A proline on a helix of the target, a bacterial thioesterase domain-containing protein, marked the site for this 94-residue minibinder, with an exposed strand and a loop close by. All structures and binding effects described here were computed rather than measured, and may be mistaken.

Target sequence: MEAGRLVVEFDVGDEHLTFIGNMHGGCLAALCDHCLGVVLYPVMPPGSWAATTEFKVNYLRPVSGGTCRATAVIESMTKRSAVVTIRVENEGRLAAIAQGTCTVKLAEEKVG

Starting binder sequence: ELKLSEEDIENATIEREKNRLYLNIGGETVQLPPLFPRPFYFLFPKGKRYSEYNSLPDFDLYAEPSKDGKTAIVEVSAEIDGKRLRKRFNVKLQ

Backbone model:
């Protein structure tokens, strides 16, 4: 497995569901936005900063319970930007996919 | 490429610098996920957990902040010579 990967899981709660019993897409989008920034930290110098510039989510299946598992992968990274994809699975089935761009500010590192 | 040893797991430490947490392992310093209470973390306060937070060297990170946001469990693990080794930390987030 290559560096630049992150998994975030959470259990679906009643507070995430609409009155129809499906998770609001905004909850999944918030998870994706979170993953976009966090996946970059282990591959940046300590003290570096990343912020989401934009992302898109496609909702593929309704989510009504169980566990959601988001897998984020860095697809490309430069000194100033990164492109990240996210796949969200619910109980083993793909529920959403996302792609986004982060602005990156690398901290200065000492060169050995 | 870097490979972890049993001693690297055993000697791993977590240090805090203000609102950032850093894992020191195998001679590397890796910033941990933002575990401190933040506005969007309240959407998923319970059960949110991080894994496969991969870096070089090759290790797995599990991290789960507490419900009240005051502490977190962080666990570092790796497969070394066919055995899964792990070290758990209980960190204060204040």
């Amino acid at each position: 497995m290559e560096a630049g990967r992150l998994v975030v899981e959470f259990d679906v709660g009643d507070e995430h569901l609409t009155f129809i019993g499906n998770m609001h897409g905004g909850c999944l989008a918030a998870l994706c936005d979170h993953c976009l920034g966090v996946v970059l930290y282990p591959v940046m110098p300590p003290g570096s900063w990343a912020a989401t510039t934009e992302f898109k989510v496609n909702y593929l299946r309704p989510v009504s319970g169980g566990t959601c598992r988001a897998t984020a992968v860095i697809e490309s990274m430069t000194k100033r930007s990164a492109v990240v994809t996210i796949r969200v699975e619910n109980e083993g089935r793909l529920a959403a996919i996302a792609q986004g761009t982060c602005t990156v500010k690398l901290a200065e590192e000492k060169v050995g | 490429e870097l490979k972890l040893s049993e001693e690297d797991i055993e000697n791993a430490t977590i240090e805090r610098e203000k609102n950032r947490l850093y894992l020191n392992i195998g001679g590397e310093t890796v910033q941990l996920p933002p575990l401190f209470p933040r506005p969007f973390y309240f959407l998923f306060p319970k059960g949110k957990r991080y894994s496969e937070y991969n870096s070089l060297p090759d290790f797995d990170l599990y991290a789960e902040p507490s419900k009240d946001g005051k502490t977190a469990i962080v666990e570092v693990s790796a497969e070394i010579d066919g055995k899964r080794l792990r070290k758990r930390f209980n960190v204060k987030l204040q």

That proline, P42, initially lay against binder residues V30 and Y53. The binder's R20, Y22 and T29 met the target loop from P46 to S48, while its L43 and F44 reached target H16. Its fourth strand ran beside the target strand containing V7.

The first round tried R20H, in the binder's second strand, and was computed to be neutral. Arginine had hydrogen-bonded to the backbone of target G47 and S48, whereas the shorter histidine only grazed S48. Binder Q31 took over from Y22 in bonding to G47, which may have compensated. The starting design remained the baseline.

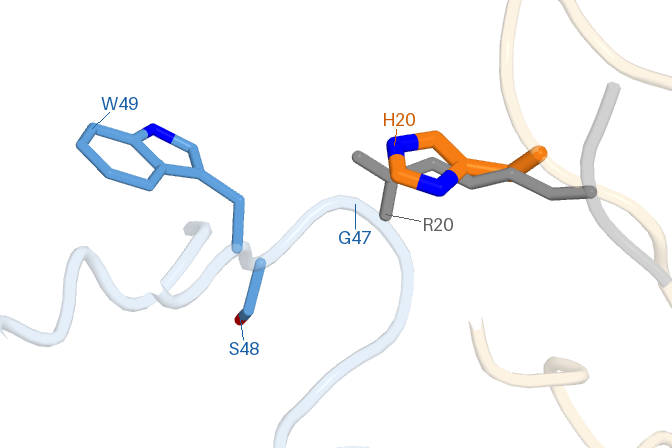
R20H beside target G47, S48 and W49, with the old side chain gray, the new one orange and target residues blue. Each close-up shows one of several predicted models, with close polar atoms joined by dashes; a bond that most other predictions lack is treated as absent in the text.

Y22W+Y53E was computed to be unfavorable and was dropped. Binder Y22 had contacted target P46 and G47, and Y53, in the fourth strand, had covered target L6, V38 and P42. The variant could not be placed reliably. A charge facing that nonpolar patch, or a bulkier ring at the loop, could have been responsible.

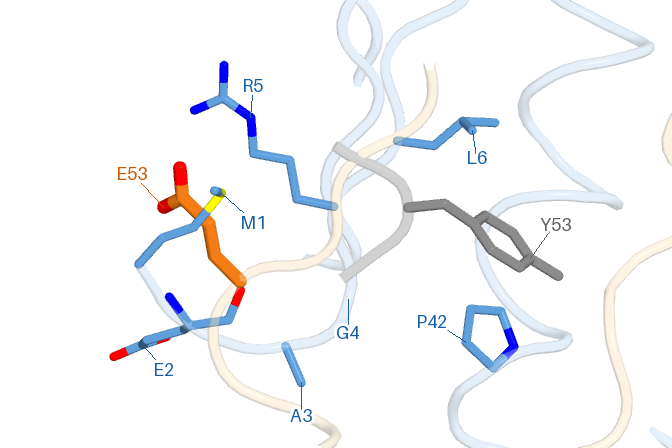
Y53E with target residues M1 through L6 and P42.

In the third round, P57K was computed to be favorable and entered the baseline. Neither proline nor lysine at this loop position, just past the fourth strand, kept a steady hold on the target, so the contacts did not explain the gain.

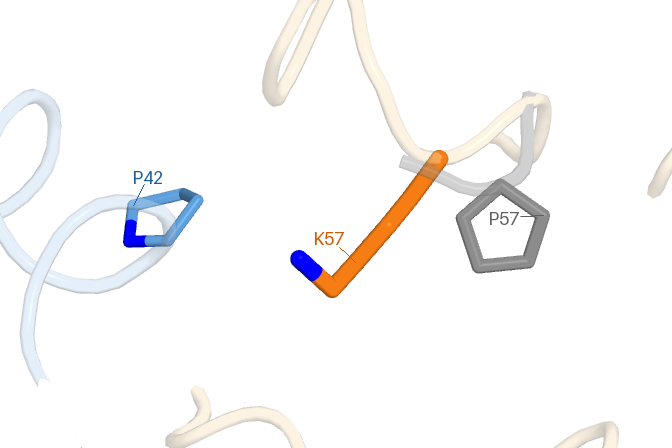
P57K in relation to target P42.

The fourth-strand pair N54H+S55T was computed to be strongly favorable. Asparagine had rested on target P42 alone, but histidine reached L6 and V39 as well. Serine had skimmed target E2 and A3, whereas threonine lay against M1 and paired its backbone with G4 and R5. The pose shifted, leaving binder S51 paired with target E9 instead of V7, and Q31 gained contacts with the target loop. Longer strand pairing and broader packing plausibly helped, though their shares could not be separated. Both substitutions were carried forward.

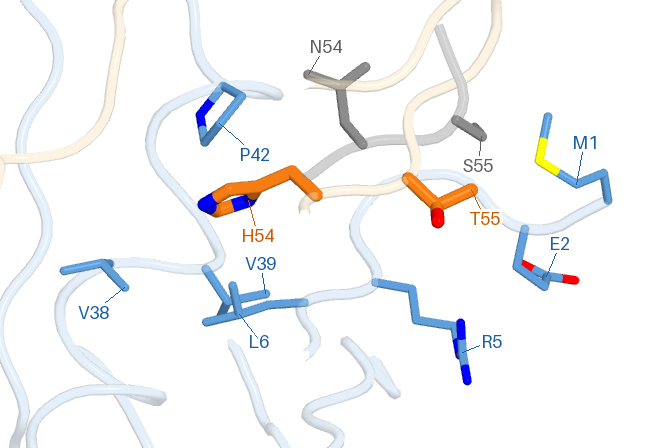
N54H+S55T among target M1, R5, L6, V39 and P42.

For R38Y+P39S, in the binder's second helix, the computed effect was negligible. Position 38 had no lasting target contact with either side chain, and the new serine only brushed target H34. Binder E52 picked up a contact with target L6, but the baseline stood.

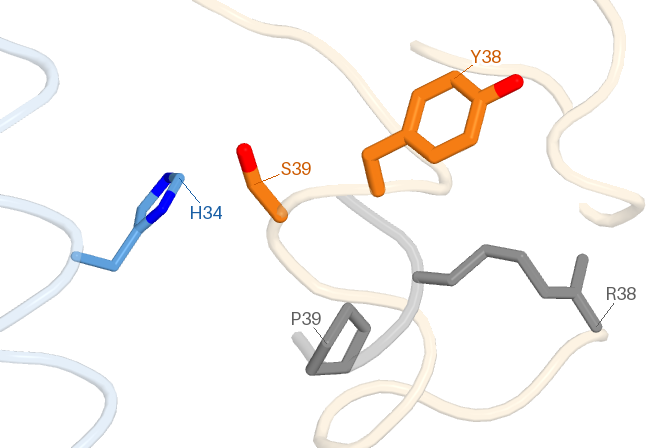
R38Y+P39S in relation to target H34.

The sixth round made K48R, in the loop before the fourth strand, and was computed to be strongly unfavorable. A faint contact with target G13 gave way to faint ones with E9 and F10. Binder R49 switched its backbone pairing from target D11 to E9, S51 lost its pairing with E9, and E52 lost a hydrogen bond to target H34. The strand appeared to have slipped despite the conserved charge, and the variant was discarded.

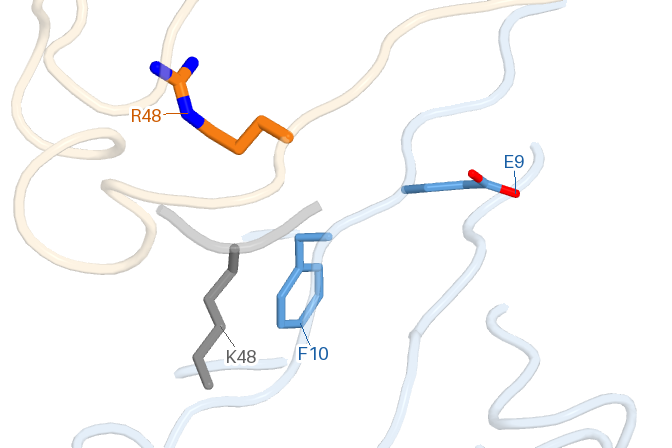
K48R beside target E9 and F10.

Combined as R38Y+K48R, the same substitution was computed to be neutral, and the baseline was unchanged. This time R48 settled against target G13 and formed a salt bridge with E15, so arginine could evidently be accommodated. Binder Y38 had no steady target contact, leaving unclear how it altered the result.

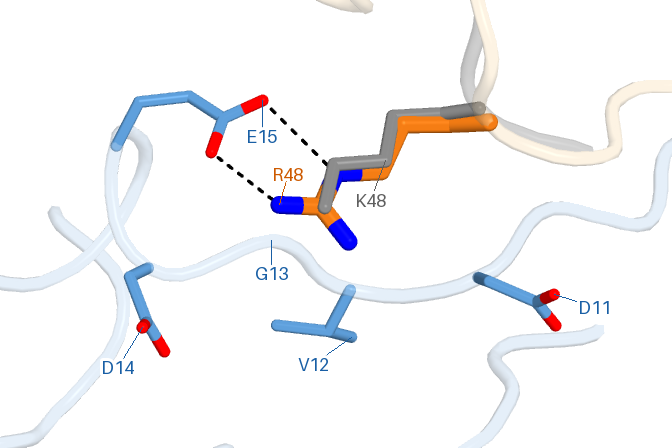
K48R alongside target residues D11 through E15.

P39S alone, in the eighth round, was computed to be favorable and joined the baseline. Neither residue contacted the target consistently. Replacing proline restores a backbone amide hydrogen and might have eased the second helix, but any such benefit depended on context, since none had appeared alongside R38Y.

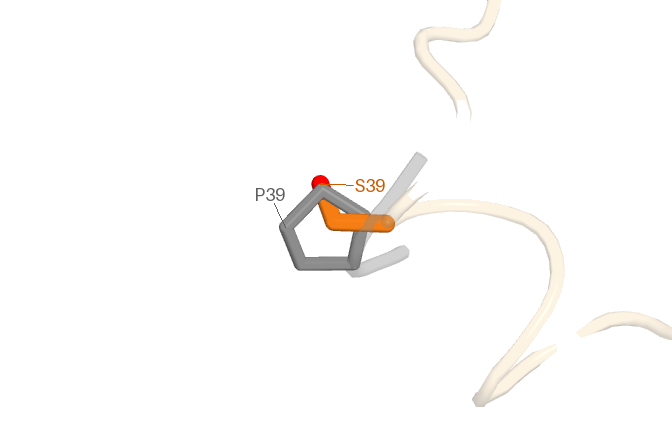
P39S, with no target residue near enough to be drawn.

Next came H54V, which was computed to be unfavorable and was not kept. Histidine had spanned target L6, V39 and P42, while valine made only glancing contact with R5, L6 and P42. Although the patch was largely nonpolar, a short side chain branching close to the backbone seemed poorly shaped for it.

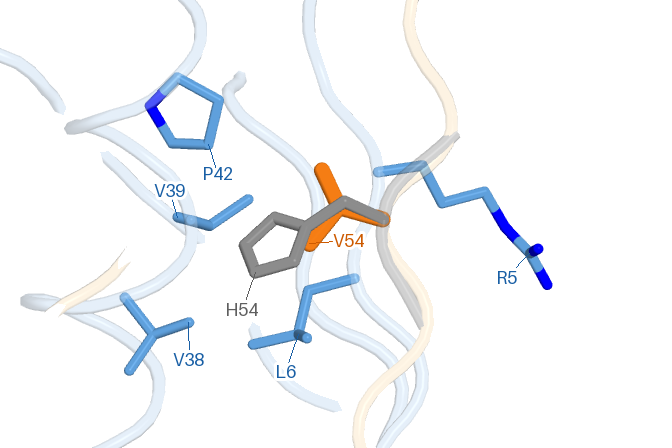
H54V facing target R5, L6, V38, V39 and P42.

The tenth round, P45L+T55S, was also computed to be unfavorable. Binder loop position 45 exchanged contact with target E15 for F10, while neighboring F44 lost F10 and L43 lost target H16 and A30. At position 55, serine kept the backbone pairing with target R5 but not G4. Either disturbance could have outweighed the gains, which included a salt bridge from binder K48 to target E15. Neither substitution was retained.

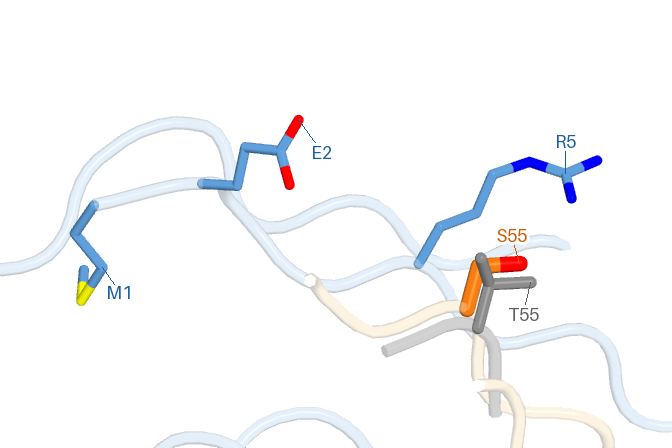
T55S near target M1, E2 and R5.

Removing a hydroxyl through Y22F was computed to make little difference, and tyrosine stayed in the baseline. Both rings lay against target P46, as aromatic rings often do with proline, suggesting that the hydroxyl was dispensable. Binder Q31 lost its bond to target S48, and P34 its contact with target V38, at no evident cost.

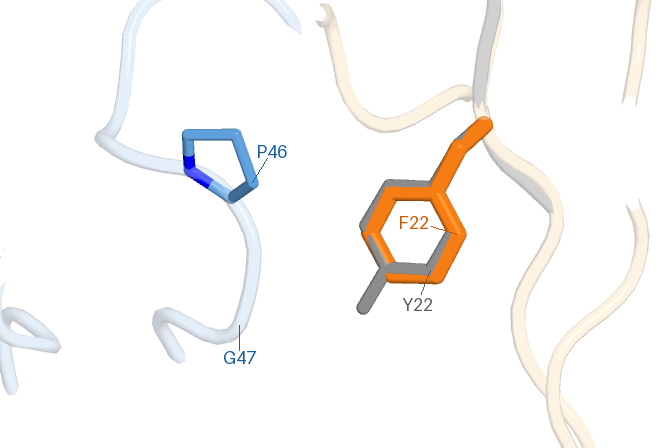
Y22F beside target P46 and G47.

In the twelfth round, Q31R+L43H was computed to be strongly unfavorable and was set aside. From the third strand, Q31 had hydrogen-bonded to the backbone of target Y41, G47 and S48 while resting on Y41 and P46. In the second helix, L43 had touched target A30 and bonded through its backbone to H16. No dependable pose emerged for the variant. Arginine may have been too long for the glutamine's niche, or histidine too polar for the leucine's.

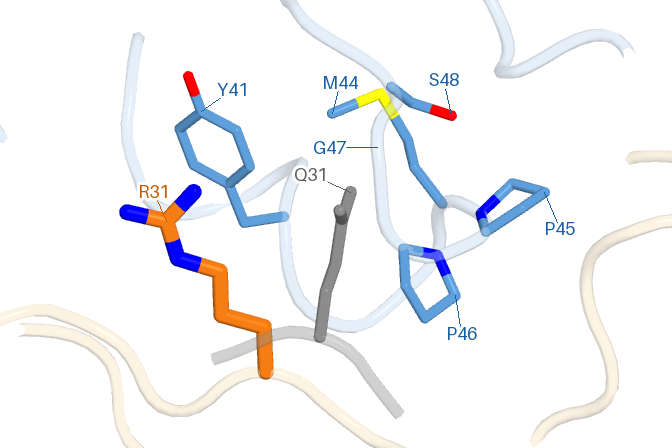
Q31R with target Y41 and residues M44 through S48.

An unfavorable effect was computed for P33T+H54I, so the baseline held. Binder P33, in a loop, had covered target V38 and P42, but threonine merely grazed Y41. Isoleucine kept target L6 and reached V38 while giving up V39 and P42. Both positions had thus withdrawn from P42. The result echoed H54V, although it could not be assigned to isoleucine alone.

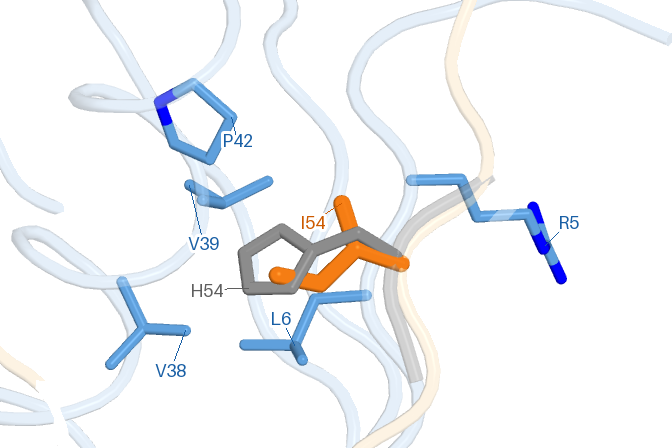
H54I among target R5, L6, V38, V39 and P42.

F40Y+S51A, the fourteenth round, was computed to be unfavorable and went no further. In the second helix, F40 had leaned on target H34, a contact that tyrosine did not maintain. Alanine at position 51 preserved the backbone pairing with target E9, though nearby binder R49 stopped packing against target D11. The lost ring contact was a plausible cause, but neither substitution was tested alone.

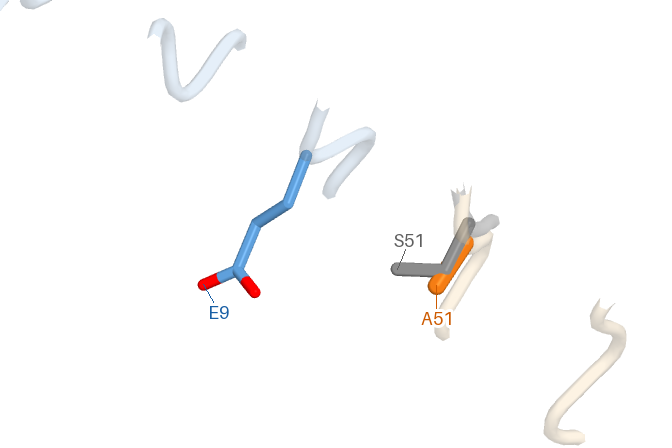
S51A opposite target E9.

The single substitution P33L was computed to be strongly unfavorable, and proline was kept. It had fitted against target V38 and P42, whereas the leucine variant had no reliable placement. Nonpolar character was apparently insufficient. The compact ring, or its restraint on the loop, probably mattered, consistent with the earlier variant containing threonine.

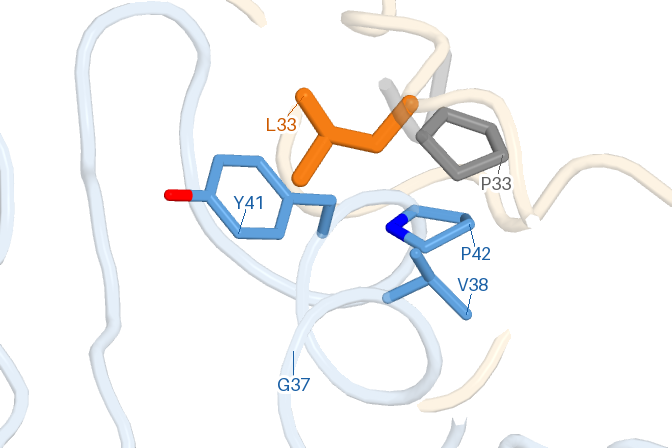
P33L with target G37, V38, Y41 and P42.

In the sixteenth round, L43S+S51D was computed to be highly unfavorable. The binder adopted a different pose: position 43 left target H16 and A30 to pair with R5, and position 51 left E9 for a marginal contact with K79. Loss of leucine's nonpolar surface, or repulsion between aspartate and target E9, could have undone the original arrangement. The pair was discarded.

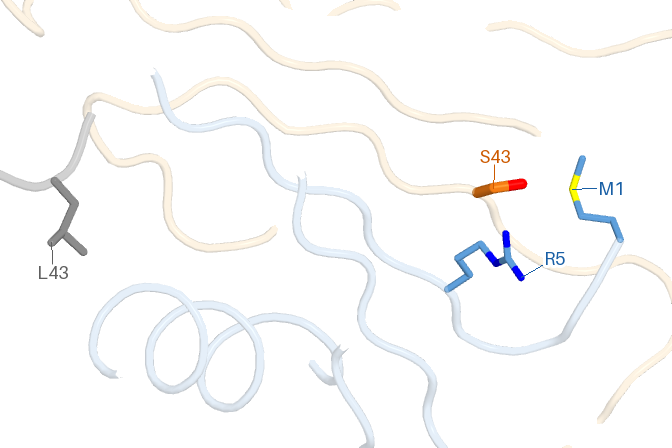
L43S in relation to target M1 and R5.

For L61K, in the fifth strand, the computed effect was strongly unfavorable, and the baseline stayed. Leucine had only just reached target P42, and lysine made no steady contact. This and the small rearrangements around target V38 and Y41 hardly explained so large a penalty. Leucine may have supported the binder's own packing behind the interface.

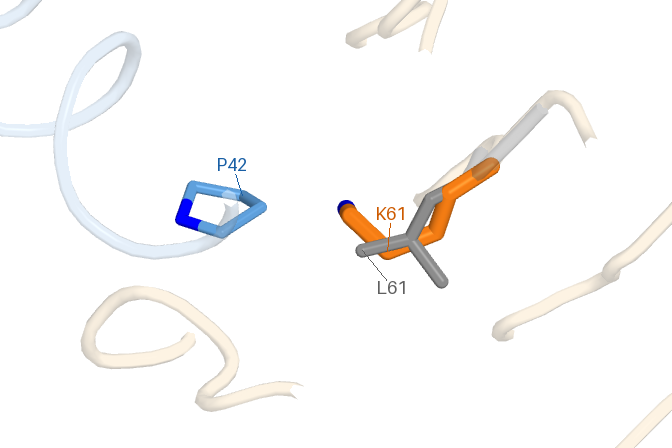
L61K in relation to target P42.

The eighteenth round, Y53K+H54N, was computed to be neutral and was not adopted. Lysine preserved the backbone pairing with target V7. Asparagine traded histidine's packing against target L6, V39 and P42 for a hydrogen bond to the backbone of V38, while binder E52 and L61 settled onto V38 and P42, respectively. These contacts may have compensated, so histidine was not indispensable in this combination.

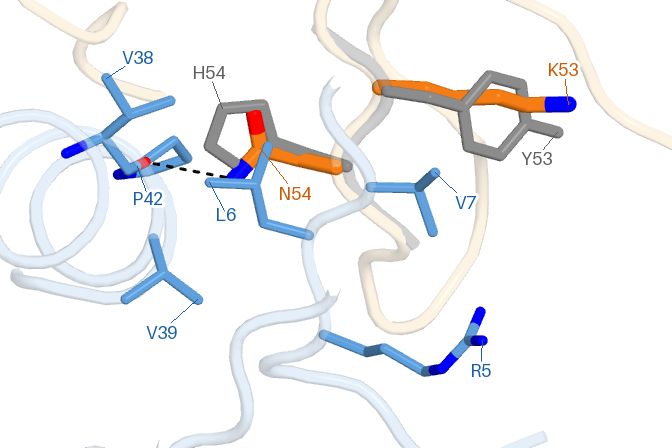
Y53K+H54N facing target R5, L6, V7, V38, V39 and P42.

The best design overall carried P39S+N54H+S55T+P57K and was computed to be far more favorable than the start, with a confidently predicted interface.

Final binder sequence: ELKLSEEDIENATIEREKNRLYLNIGGETVQLPPLFPRSFYFLFPKGKRYSEYHTLKDFDLYAEPSKDGKTAIVEVSAEIDGKRLRKRFNVKLQ

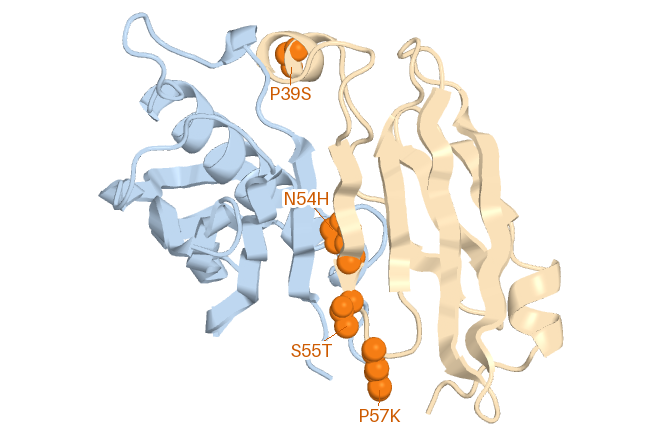
The final complex, with the target pale blue, the binder pale orange and side chains that differ from the start as orange spheres.

Taken together, the predictions favored a binder that paired its backbone along the target strand from G4 to D11, using R49, S51, Y53 and T55. Around target V38 and P42, they favored proline at binder position 33, leucine at 61 and histidine at 54, where asparagine was tolerated alongside Y53K. The target loop was met by glutamine at binder position 31 and by tyrosine or phenylalanine at 22. Nonpolar binder residues F40, L43 and F44 covered target H34, A30 and F10, although substitutions at 31, 40 and 43 were tested only in pairs and F44 was never varied. Away from steady contact, serine at 39 and lysine at 57 were preferred to proline.

The predictions disfavored leucine at binder position 33, valine at 54, lysine at 61 and, on its own, arginine at 48. Paired substitutions also cautioned, less conclusively, against acidic residues at 51 or 53 and polar ones at 43.